# Shaping a helical minibinder against a Microvirga DUF6894 protein

The target is a DUF6894 domain-containing protein from Microvirga, possibly a single domain of it: MRCFFYLVNDQETILDDTGVEVADLETATVQARKAIAELRQDDEDALENWSGWRLDIVCPEGSLLHSLNLVATLH

The starting design is an 86-residue minibinder: QQELEEEEEEIKKKLKRKKKLIKLLYMITYIIIIRIFSEEGEDEDEEKIFEMLQEIWDSYQKKLKRIIKEAEEEAEELKKKKKKLQ

Here is the predicted structure of the unmutated complex.
């Protein structure tokens, strides 16, 4: 299945017009969470600069499949 | 005059922030692609992987060019305001 990854906050959206072919939504979600965590660790200002942003996983028809907060942790 | 200088500084800050976010999305999708093909243990055609990476790179470059152009247009409009005040 093809999943699209949008960066979204309350005021703006950065669209993924390419998408990524994945086996299923669980795989897309797990790998997106890992990517976010890795990049957050490398950026000192992530907690401040990424606050309020989320990564939305969207189907080709435009439906929201899942949403991940960029600064959300397991807490 | 100081209001216009503050407006110019805001244009620069807005552009810098947008560049970081566009790059962030590119890096997220890049890592997702690499991890899926590496961790799934699949024998993927290297040509398919290369094409997918090229596509997200092209999208990233197009977005970057667009926001730079938008910032240049805002700066040019500000220059017209400064000349009009002189």
């Amino acid at each position: 299945m093809r999943c699209f990854f949008y960066l979204v906050n309350d005021q703006e959206t950065i669209l993924d017009d390419t998408g990524v072919e994945v086996a299923d939504l669980e795989t897309a979600t797990v790998q997106a969470r890992k990517a976010i965590a890795e990049l957050r660790q490398d950026d000192e200002d992530a907690l401040e600069n990424w606050s309020g942003w989320r990564l939305d996983i969207v189907c080709p028809e435009g439906s929201l499949l899942h949403s991940l907060n960029l600064v959300a942790t397991l807490h | 005059q100081q209001e216009l200088e503050e407006e110019e500084e805001e244009i620069k800050k807005k552009l810098k922030r947008k560049k970081k976010l566009i790059k962030l999305l590119y890096m997220i999708t890049y890592i997702i692609i690499i991890r899926i093909f590496s961790e799934e243990g699949e024998d993927e055609d290297e040509e398919k992987i290369f094409e997918m990476l090229q596509e997200i790179w092209d999208s990233y470059q197009k977005k970057l060019k667009r926001i730079i152009k938008e910032a240049e247009e805002e700066a040019e409009e500000l220059k017209k305001k400064k000349k009009k005040l002189q």

The target's site combines strand residues (Phe5, Leu7, Val20, Trp53, Leu55), helical residues (Gln31, Ala32, Ala35, Leu39, Trp50) and an acidic loop running from Glu12 to Gly19. The binder's first helix lays a mostly hydrophobic face across it, while the second helix meets the loop.

Every structure and binding effect here, however believable, is computed rather than measured. Each step mutates the binder and is compared with the current lead, initially the starting design.

## 1. What does Lys20→Met/Arg35→Met/Glu39→Trp do?

The design ranks far lower. In the lead's first helix, Lys20 grazes target Asn49, Arg35 forms a salt bridge with target Glu38, and Glu39 engages target Gln31 and Lys34. Replacing these charges with hydrophobic groups may suit that polar edge poorly, but the mutant has no reliable pose to inspect.

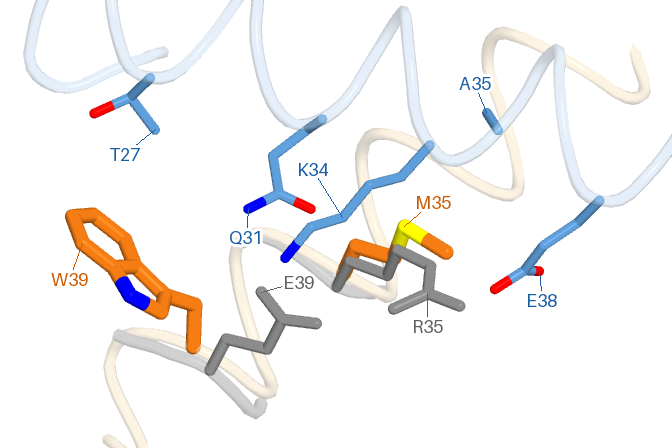
Arg35→Met and Glu39→Trp near target Gln31, Lys34 and Glu38, with old side chains gray, new ones orange and target residues blue. Throughout, dashed lines are the polar contacts of just the one model drawn; some don't hold up in repeat predictions, and the text doesn't count them.

## 2. How does Glu39→Lys/Glu55→Arg/Ile56→Leu fare?

The ranking hardly moves, so the lead stays. Binder Lys39 gives up glutamate's hydrogen bond and salt bridge, suggesting that they are dispensable. On the second helix, Leu56 rests against target Thr18 as isoleucine does, while Arg55 brings a like charge near target Arg2.

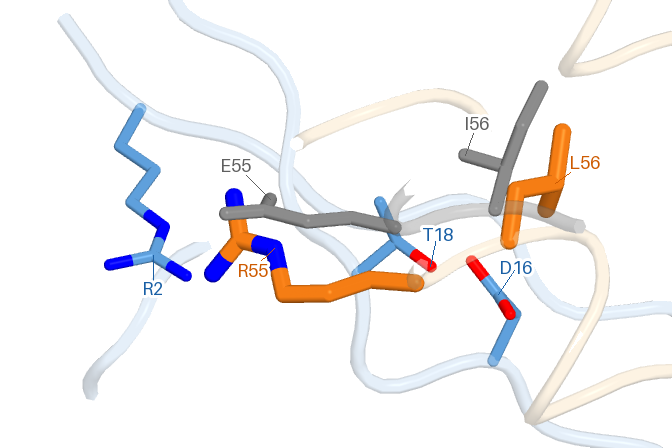
Ile56→Leu and Glu55→Arg with target Arg2, Asp16 and Thr18.

## 3. What comes of Leu21→Phe/Leu24→Tyr/Glu39→Lys?

It ranks about level and is not kept. Binder Phe21 retains target Ile14 and Trp53 and adds Asn49 and Trp50. Binder Tyr24 leaves target Leu7 but hydrogen-bonds to Asp43 and Asn49. The aromatic rings fit, yet with the bonds at position 39 gone, their wider reach brings no net gain.

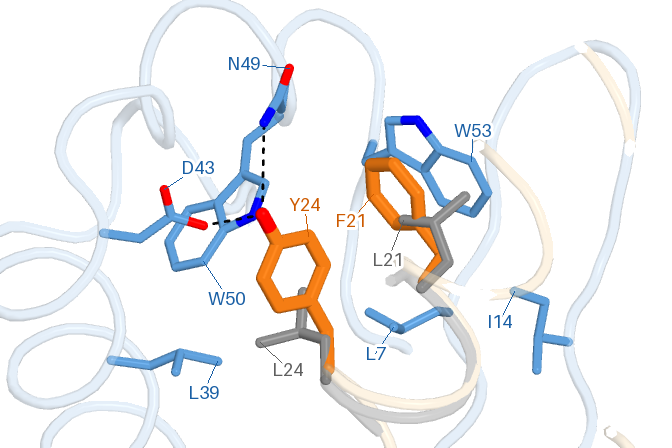
Leu24→Tyr and Leu21→Phe among target Leu7, Asp43, Asn49, Trp50 and Trp53.

## 4. Does Leu21→Asn/Arg35→Gln/Glu39→Lys matter?

The modelled interface is essentially unchanged, and the lead stands. Binder Asn21, though polar, still lies against target Ile14 and Trp53. Binder Gln35 loses the bridge to target Glu38 but also removes a positive charge beside Lys34, effects that may offset each other. Binder Lys39 only brushes target Gln31.

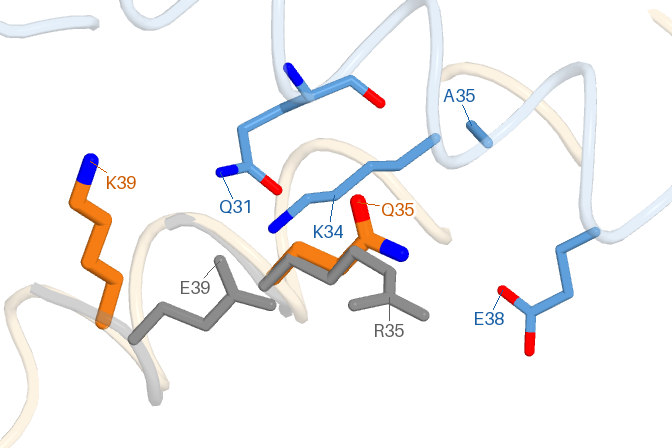
Arg35→Gln and Glu39→Lys beside target Gln31, Lys34 and Glu38.

## 5. What happens with Arg17→Gln/Ile28→Glu/Glu39→Gln?

The modelled interface deteriorates sharply, leaving no trustworthy pose. In the lead, Arg17 pairs with target Glu12, and Ile28 sits against target Leu55 in the middle of the hydrophobic face. Burying a carboxylate there is the likeliest problem, although the accompanying mutations could contribute.

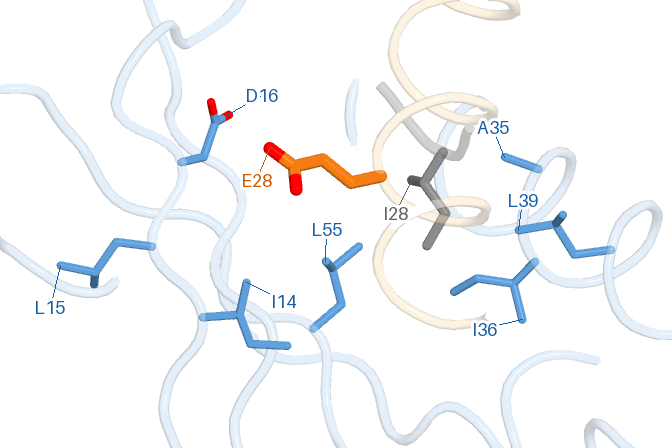
Ile28→Glu near target Ile36, Leu39 and Leu55.

## 6. Where does Ile32→Val/Glu39→Trp/Ile56→Met land?

It ranks lower. Binder Val32 still meets target Phe5, Gln31 and Ala32, but with one carbon fewer it may fill the space less snugly. Binder Trp39 finds no stable partner in place of glutamate's polar ones, and Met56 stays on target Thr18.

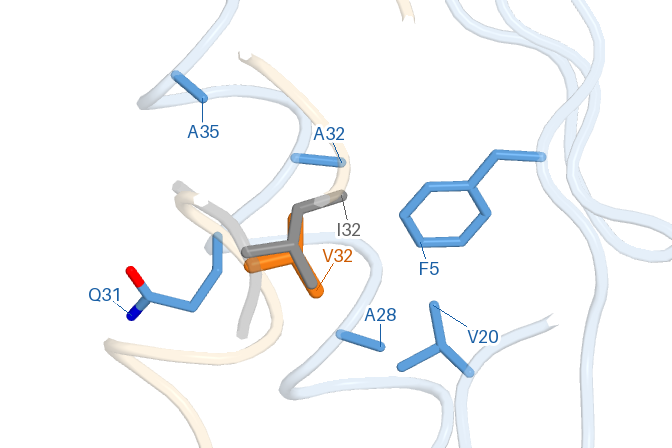
Ile32→Val with target Phe5, Gln31 and Ala32.

## 7. What follows from Lys20→Arg/Leu21→Met/Met27→Gln?

The modelled interface improves, and this design becomes the current lead. Binder Arg20 lies against target Asn49, which lysine only grazes. Binder Met21 keeps target Ile14 and Trp53, and Gln27 keeps target Leu39. Arginine's broader end and methionine's flexibility may help, but such similar contacts cannot assign the credit.

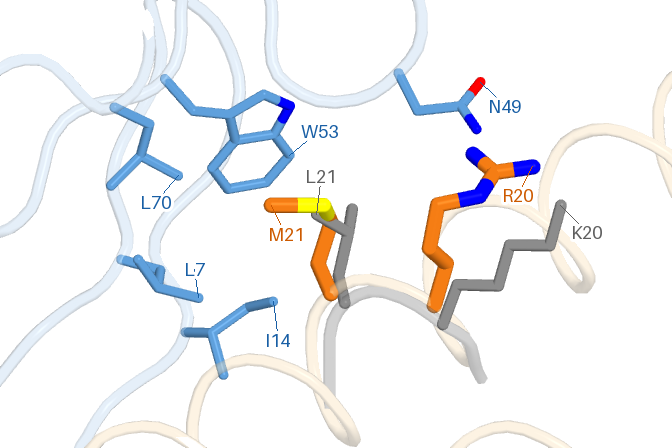
Leu21→Met and Lys20→Arg near target Ile14, Asn49 and Trp53.

## 8. How does Thr29→Leu/Ile32→Val/Glu40→His compare?

It ranks below the new lead. Binder Leu29 trades target Val20 for Asp16, setting a hydrocarbon beside a charge. The shorter Val32 no longer reaches target Phe5, and His40 loses a faint touch on target Thr27. Looser packing against the target's strands is a plausible cause.

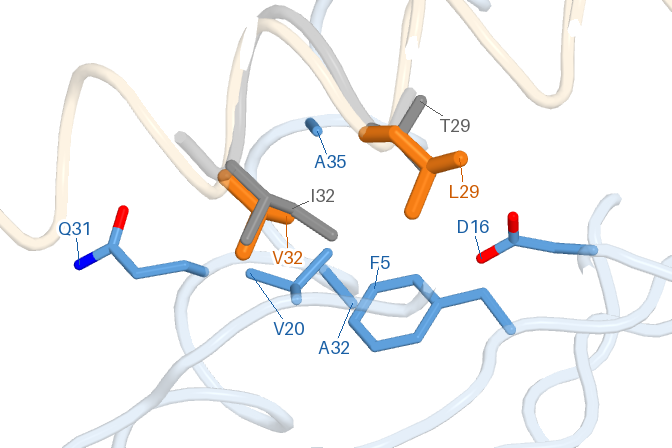
Ile32→Val and Thr29→Leu around target Phe5, Asp16 and Val20.

## 9. What is the effect of Leu24→Ile/Ile31→Met/Arg35→Val?

The modelled interface deteriorates. Binder Leu24 spans target Leu7, Leu39 and Trp50, whereas isoleucine, branching closer to the backbone, misses Leu39. Binder Met31 extends to target Glu38, but Val35 cannot form arginine's salt bridge with it. Either loss might matter.

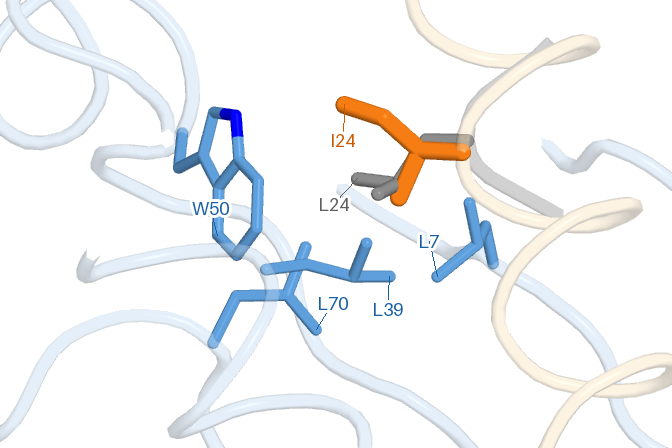
Leu24→Ile among target Leu7, Leu39 and Trp50.

## 10. What does Gln27→Glu/Glu55→Pro/Lys63→Glu bring?

The result ranks lower. Binder Lys63 lies on target Ile14, hydrogen-bonds to the Leu15 backbone and pairs with Asp17. Glutamate does none of this and may be repelled by the acidic loop. Binder Glu27 also puts a charge against target Leu39, and Pro55, though touching target Thr18, could distort the second helix.

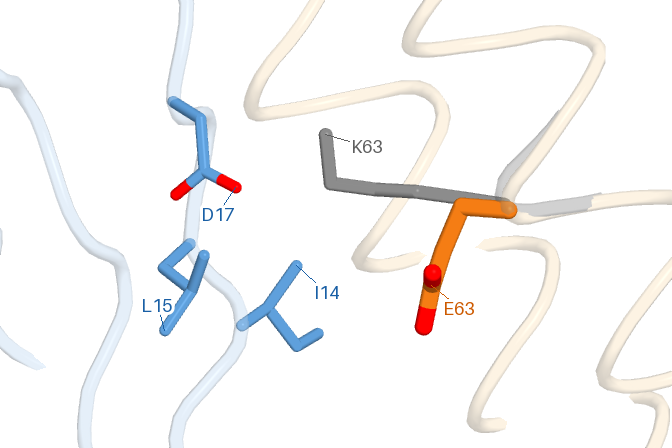
Lys63→Glu beside target Ile14, Leu15 and Asp17.

## 11. How about Thr29→Lys/Tyr30→Thr/Lys63→Asn?

There is no real change in rank, and the lead is retained. Binder Asn63 only skims target Leu15, but Lys29, while leaving target Phe5, gains a salt bridge to Asp16 and a hydrogen bond to Thr18. One hold on the loop may substitute for another. Neither residue at binder position 30 makes steady contact.

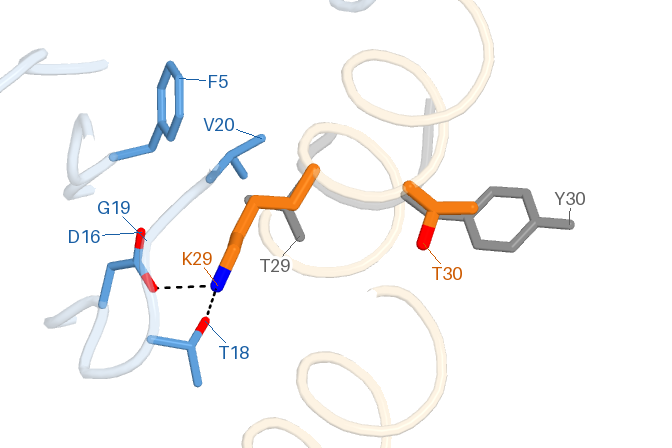
Thr29→Lys and Tyr30→Thr with target Phe5, Asp16, Thr18 and Val20.

## 12. What results from Thr29→Ser/Ile31→Phe/Lys63→Gln?

This combination ranks lower. Binder Ser29 loses threonine's packing against target Phe5 and Val20, and Phe31 leaves target Leu39 for the charged Lys34 and Glu38. Binder Gln63 preserves the bond to the target's Leu15 backbone but not the bridge to Asp17, and no new salt bridge compensates.

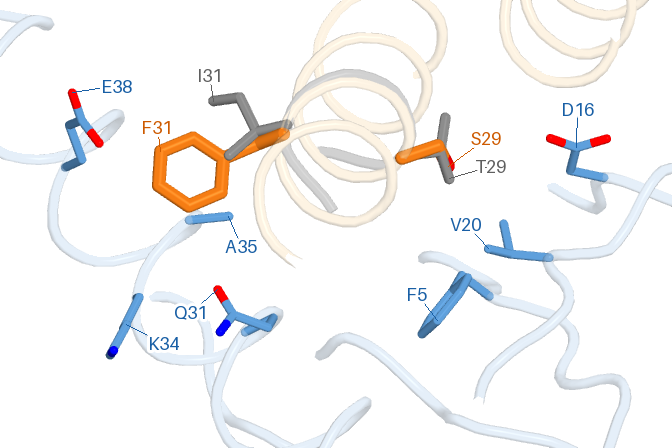
Ile31→Phe and Thr29→Ser near target Phe5, Val20, Lys34 and Glu38.

## 13. How does Thr29→Leu/Glu46→Ile/Lys81→Glu perform?

The modelled interface deteriorates. Binder Leu29 again exchanges target Val20 for Asp16. Positions 46 and 81 on the second helix have no steady target contact before or after, so suspicion falls on leucine beside the acidic loop, though effects on the binder's fold remain possible.

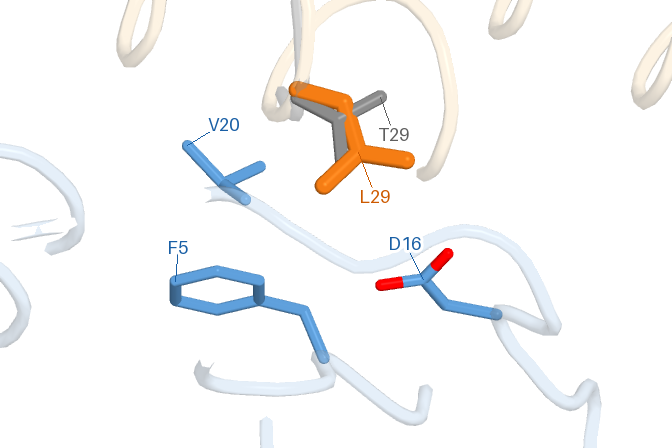
Thr29→Leu with target Phe5, Asp16 and Val20.

## 14. What does Met21→Ile/Arg35→Gln/Ile36→His change?

The design drops to a lower rank. Binder Ile21 keeps target Trp53 and swaps Ile14 for Leu7. Binder His36 makes only glancing contacts where isoleucine packs against target Val22 and Thr27. Since Gln35 is tolerated in step 4, the other mutations are the likelier causes.

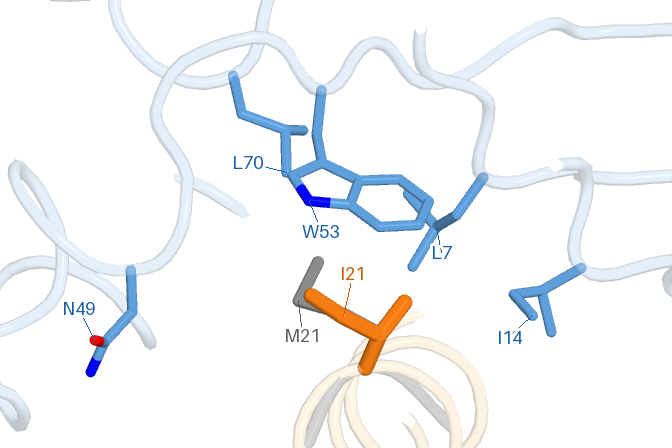
Met21→Ile near target Leu7, Ile14 and Trp53.

## 15. Where does Leu24→Val/Glu40→Asp/Ile56→Thr rank?

It ranks lower than the lead. All the new side chains are smaller: binder Val24 falls short of target Leu39, Thr56 scarcely reaches target Thr18, and Asp40 has no lasting contact. As in step 9, early branching at position 24 seems to leave the hydrophobic patch underfilled.

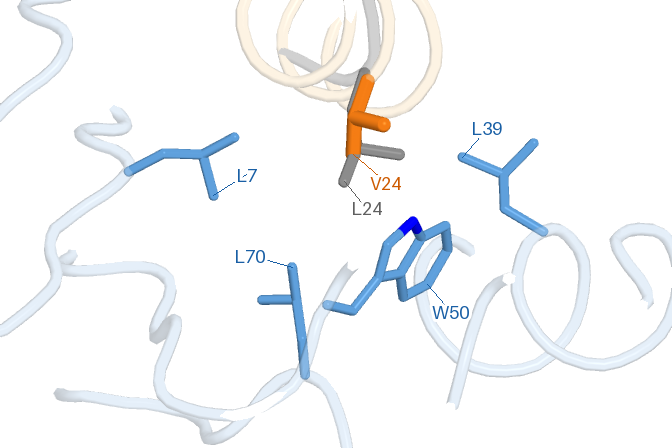
Leu24→Val among target Leu7, Leu39 and Trp50.

## 16. What happens under Gln27→Glu/Glu40→Trp/Ser59→Leu?

The modelled interface deteriorates severely. Binder Ser59 hydrogen-bonds to target Asp17, whereas leucine presses on Asp16, and binder Lys63 also loses its bridge to Asp17. A bulky hydrophobic group may disrupt this polar attachment. Meanwhile, binder Glu27 again abuts target Leu39, and Trp40 only brushes the surface.

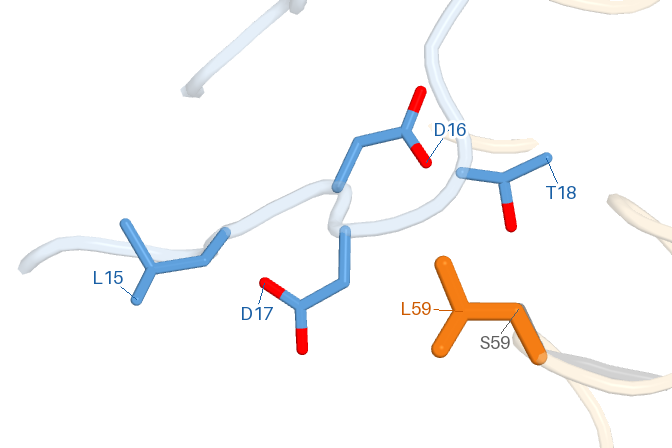
Ser59→Leu beside target Asp16, Asp17 and Thr18.

## 17. What comes from Ile22→Leu/Leu25→His/Glu40→Lys?

The design ranks higher and takes over as the current lead. Binder His25 keeps leucine's packing on target Leu7, Ile14 and Asp16, and hydrogen-bonds to the Phe5 backbone. Binder Leu22 stays on target Ile14, and Lys40 grazes target Glu21. Satisfying a strand's backbone without vacating the space is an attractive explanation, though histidine is not tested alone.

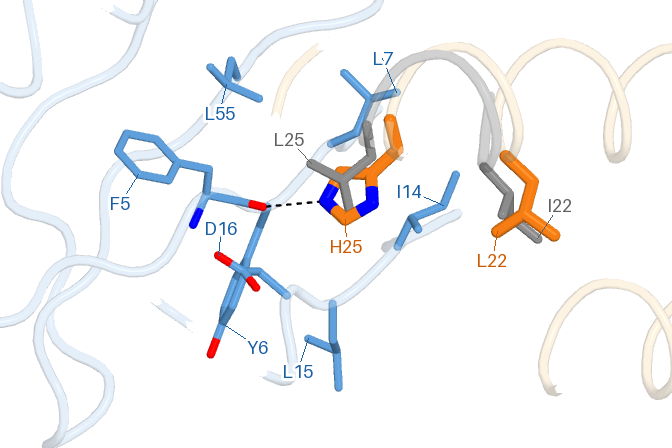
Leu25→His and Ile22→Leu with target Phe5, Leu7, Ile14 and Asp16.

## 18. How does Leu24→Val/Gln27→Trp/Ile32→Tyr turn out?

It ranks much lower. Binder Val24 loses target Leu7 and Leu39, while Trp27 stays against Leu39. Binder Tyr32 spreads onto target Val20 and Val22, and binder Ile36 loses both. The ring may crowd out its neighbour, so touching more residues need not mean fitting better.

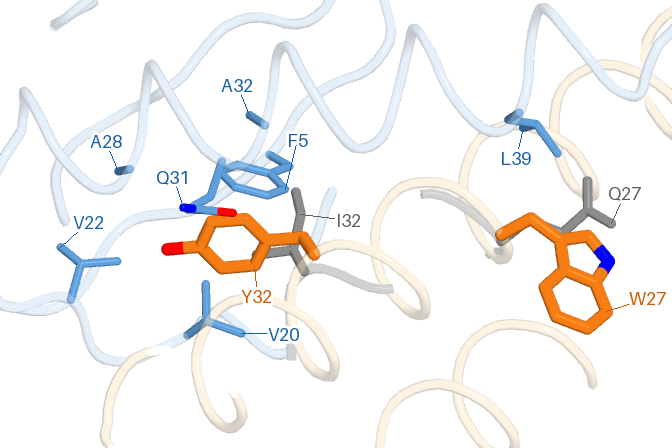
Ile32→Tyr and Gln27→Trp near target Phe5, Val20, Val22 and Leu39.

## 19. What does Leu24→Phe/Lys40→Pro/Met52→Phe do?

The modelled interface deteriorates greatly. Binder Phe24 exchanges target Leu7 for Leu70, and Phe52 moves from methionine's partner, target Val20, to Thr18. Binder Pro40 makes no steady contact and could disturb the end of the first helix. Since tyrosine at 24 is tolerated in step 3, ring size alone is an unlikely explanation.

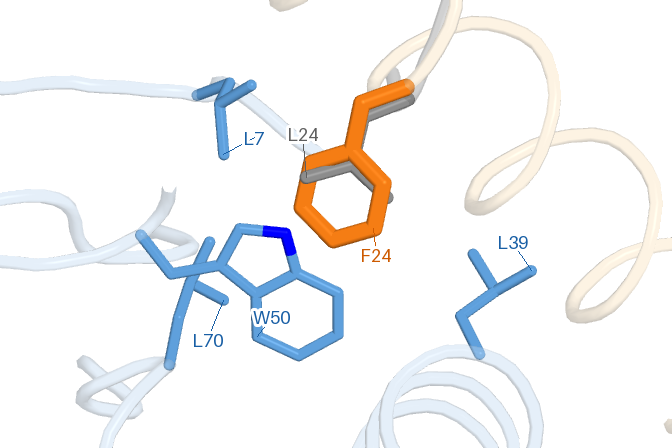
Leu24→Phe among target Leu7, Leu39, Trp50 and Leu70.

## What this target wants

The best design comes from step 17 and carries Lys20→Arg/Leu21→Met/Ile22→Leu/Leu25→His/Met27→Gln/Glu40→Lys. It ranks far higher than the start, with a confidently predicted interface.

Its sequence is: QQELEEEEEEIKKKLKRKKRMLKLHYQITYIIIIRIFSEKGEDEDEEKIFEMLQEIWDSYQKKLKRIIKEAEEEAEELKKKKKKLQ

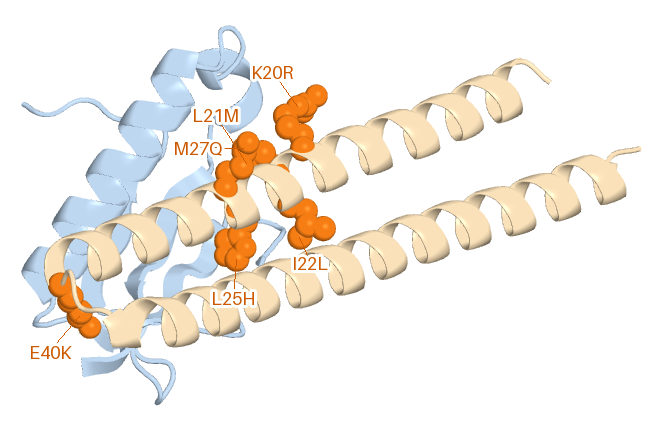
The whole final complex, with the target pale blue, the binder pale orange and side chains that differ from the start as orange spheres.

The predictions favor a closely fitted aliphatic core on the binder's first helix: Leu24 across target Leu7, Leu39 and Trp50, Ile28 on Leu55, Ile31 on Ala35 and Leu39, Ile32 on Phe5 and Ala32, and Ile36 on Val20 and Val22. Around it, they favor binder Arg20 against target Asn49, flexible Met21 against Trp53, Leu22 against Ile14, neutral Gln27 beside Leu39, and His25 bonding to the Phe5 backbone.

At the target's acidic loop, the models prefer polar or positive partners, namely binder Thr29, Ser59 and Lys63, with Ile56 covering target Thr18. The polar bonds of binder Arg35 and Glu39 appear more negotiable.

Because mutations come in groups, the warnings are inferences. The predictions argue against negative charge at binder positions 27, 28 and 63, leucine at 29 or 59, valine or isoleucine at 24, shrinking or enlarging Ile32, and proline within either helix.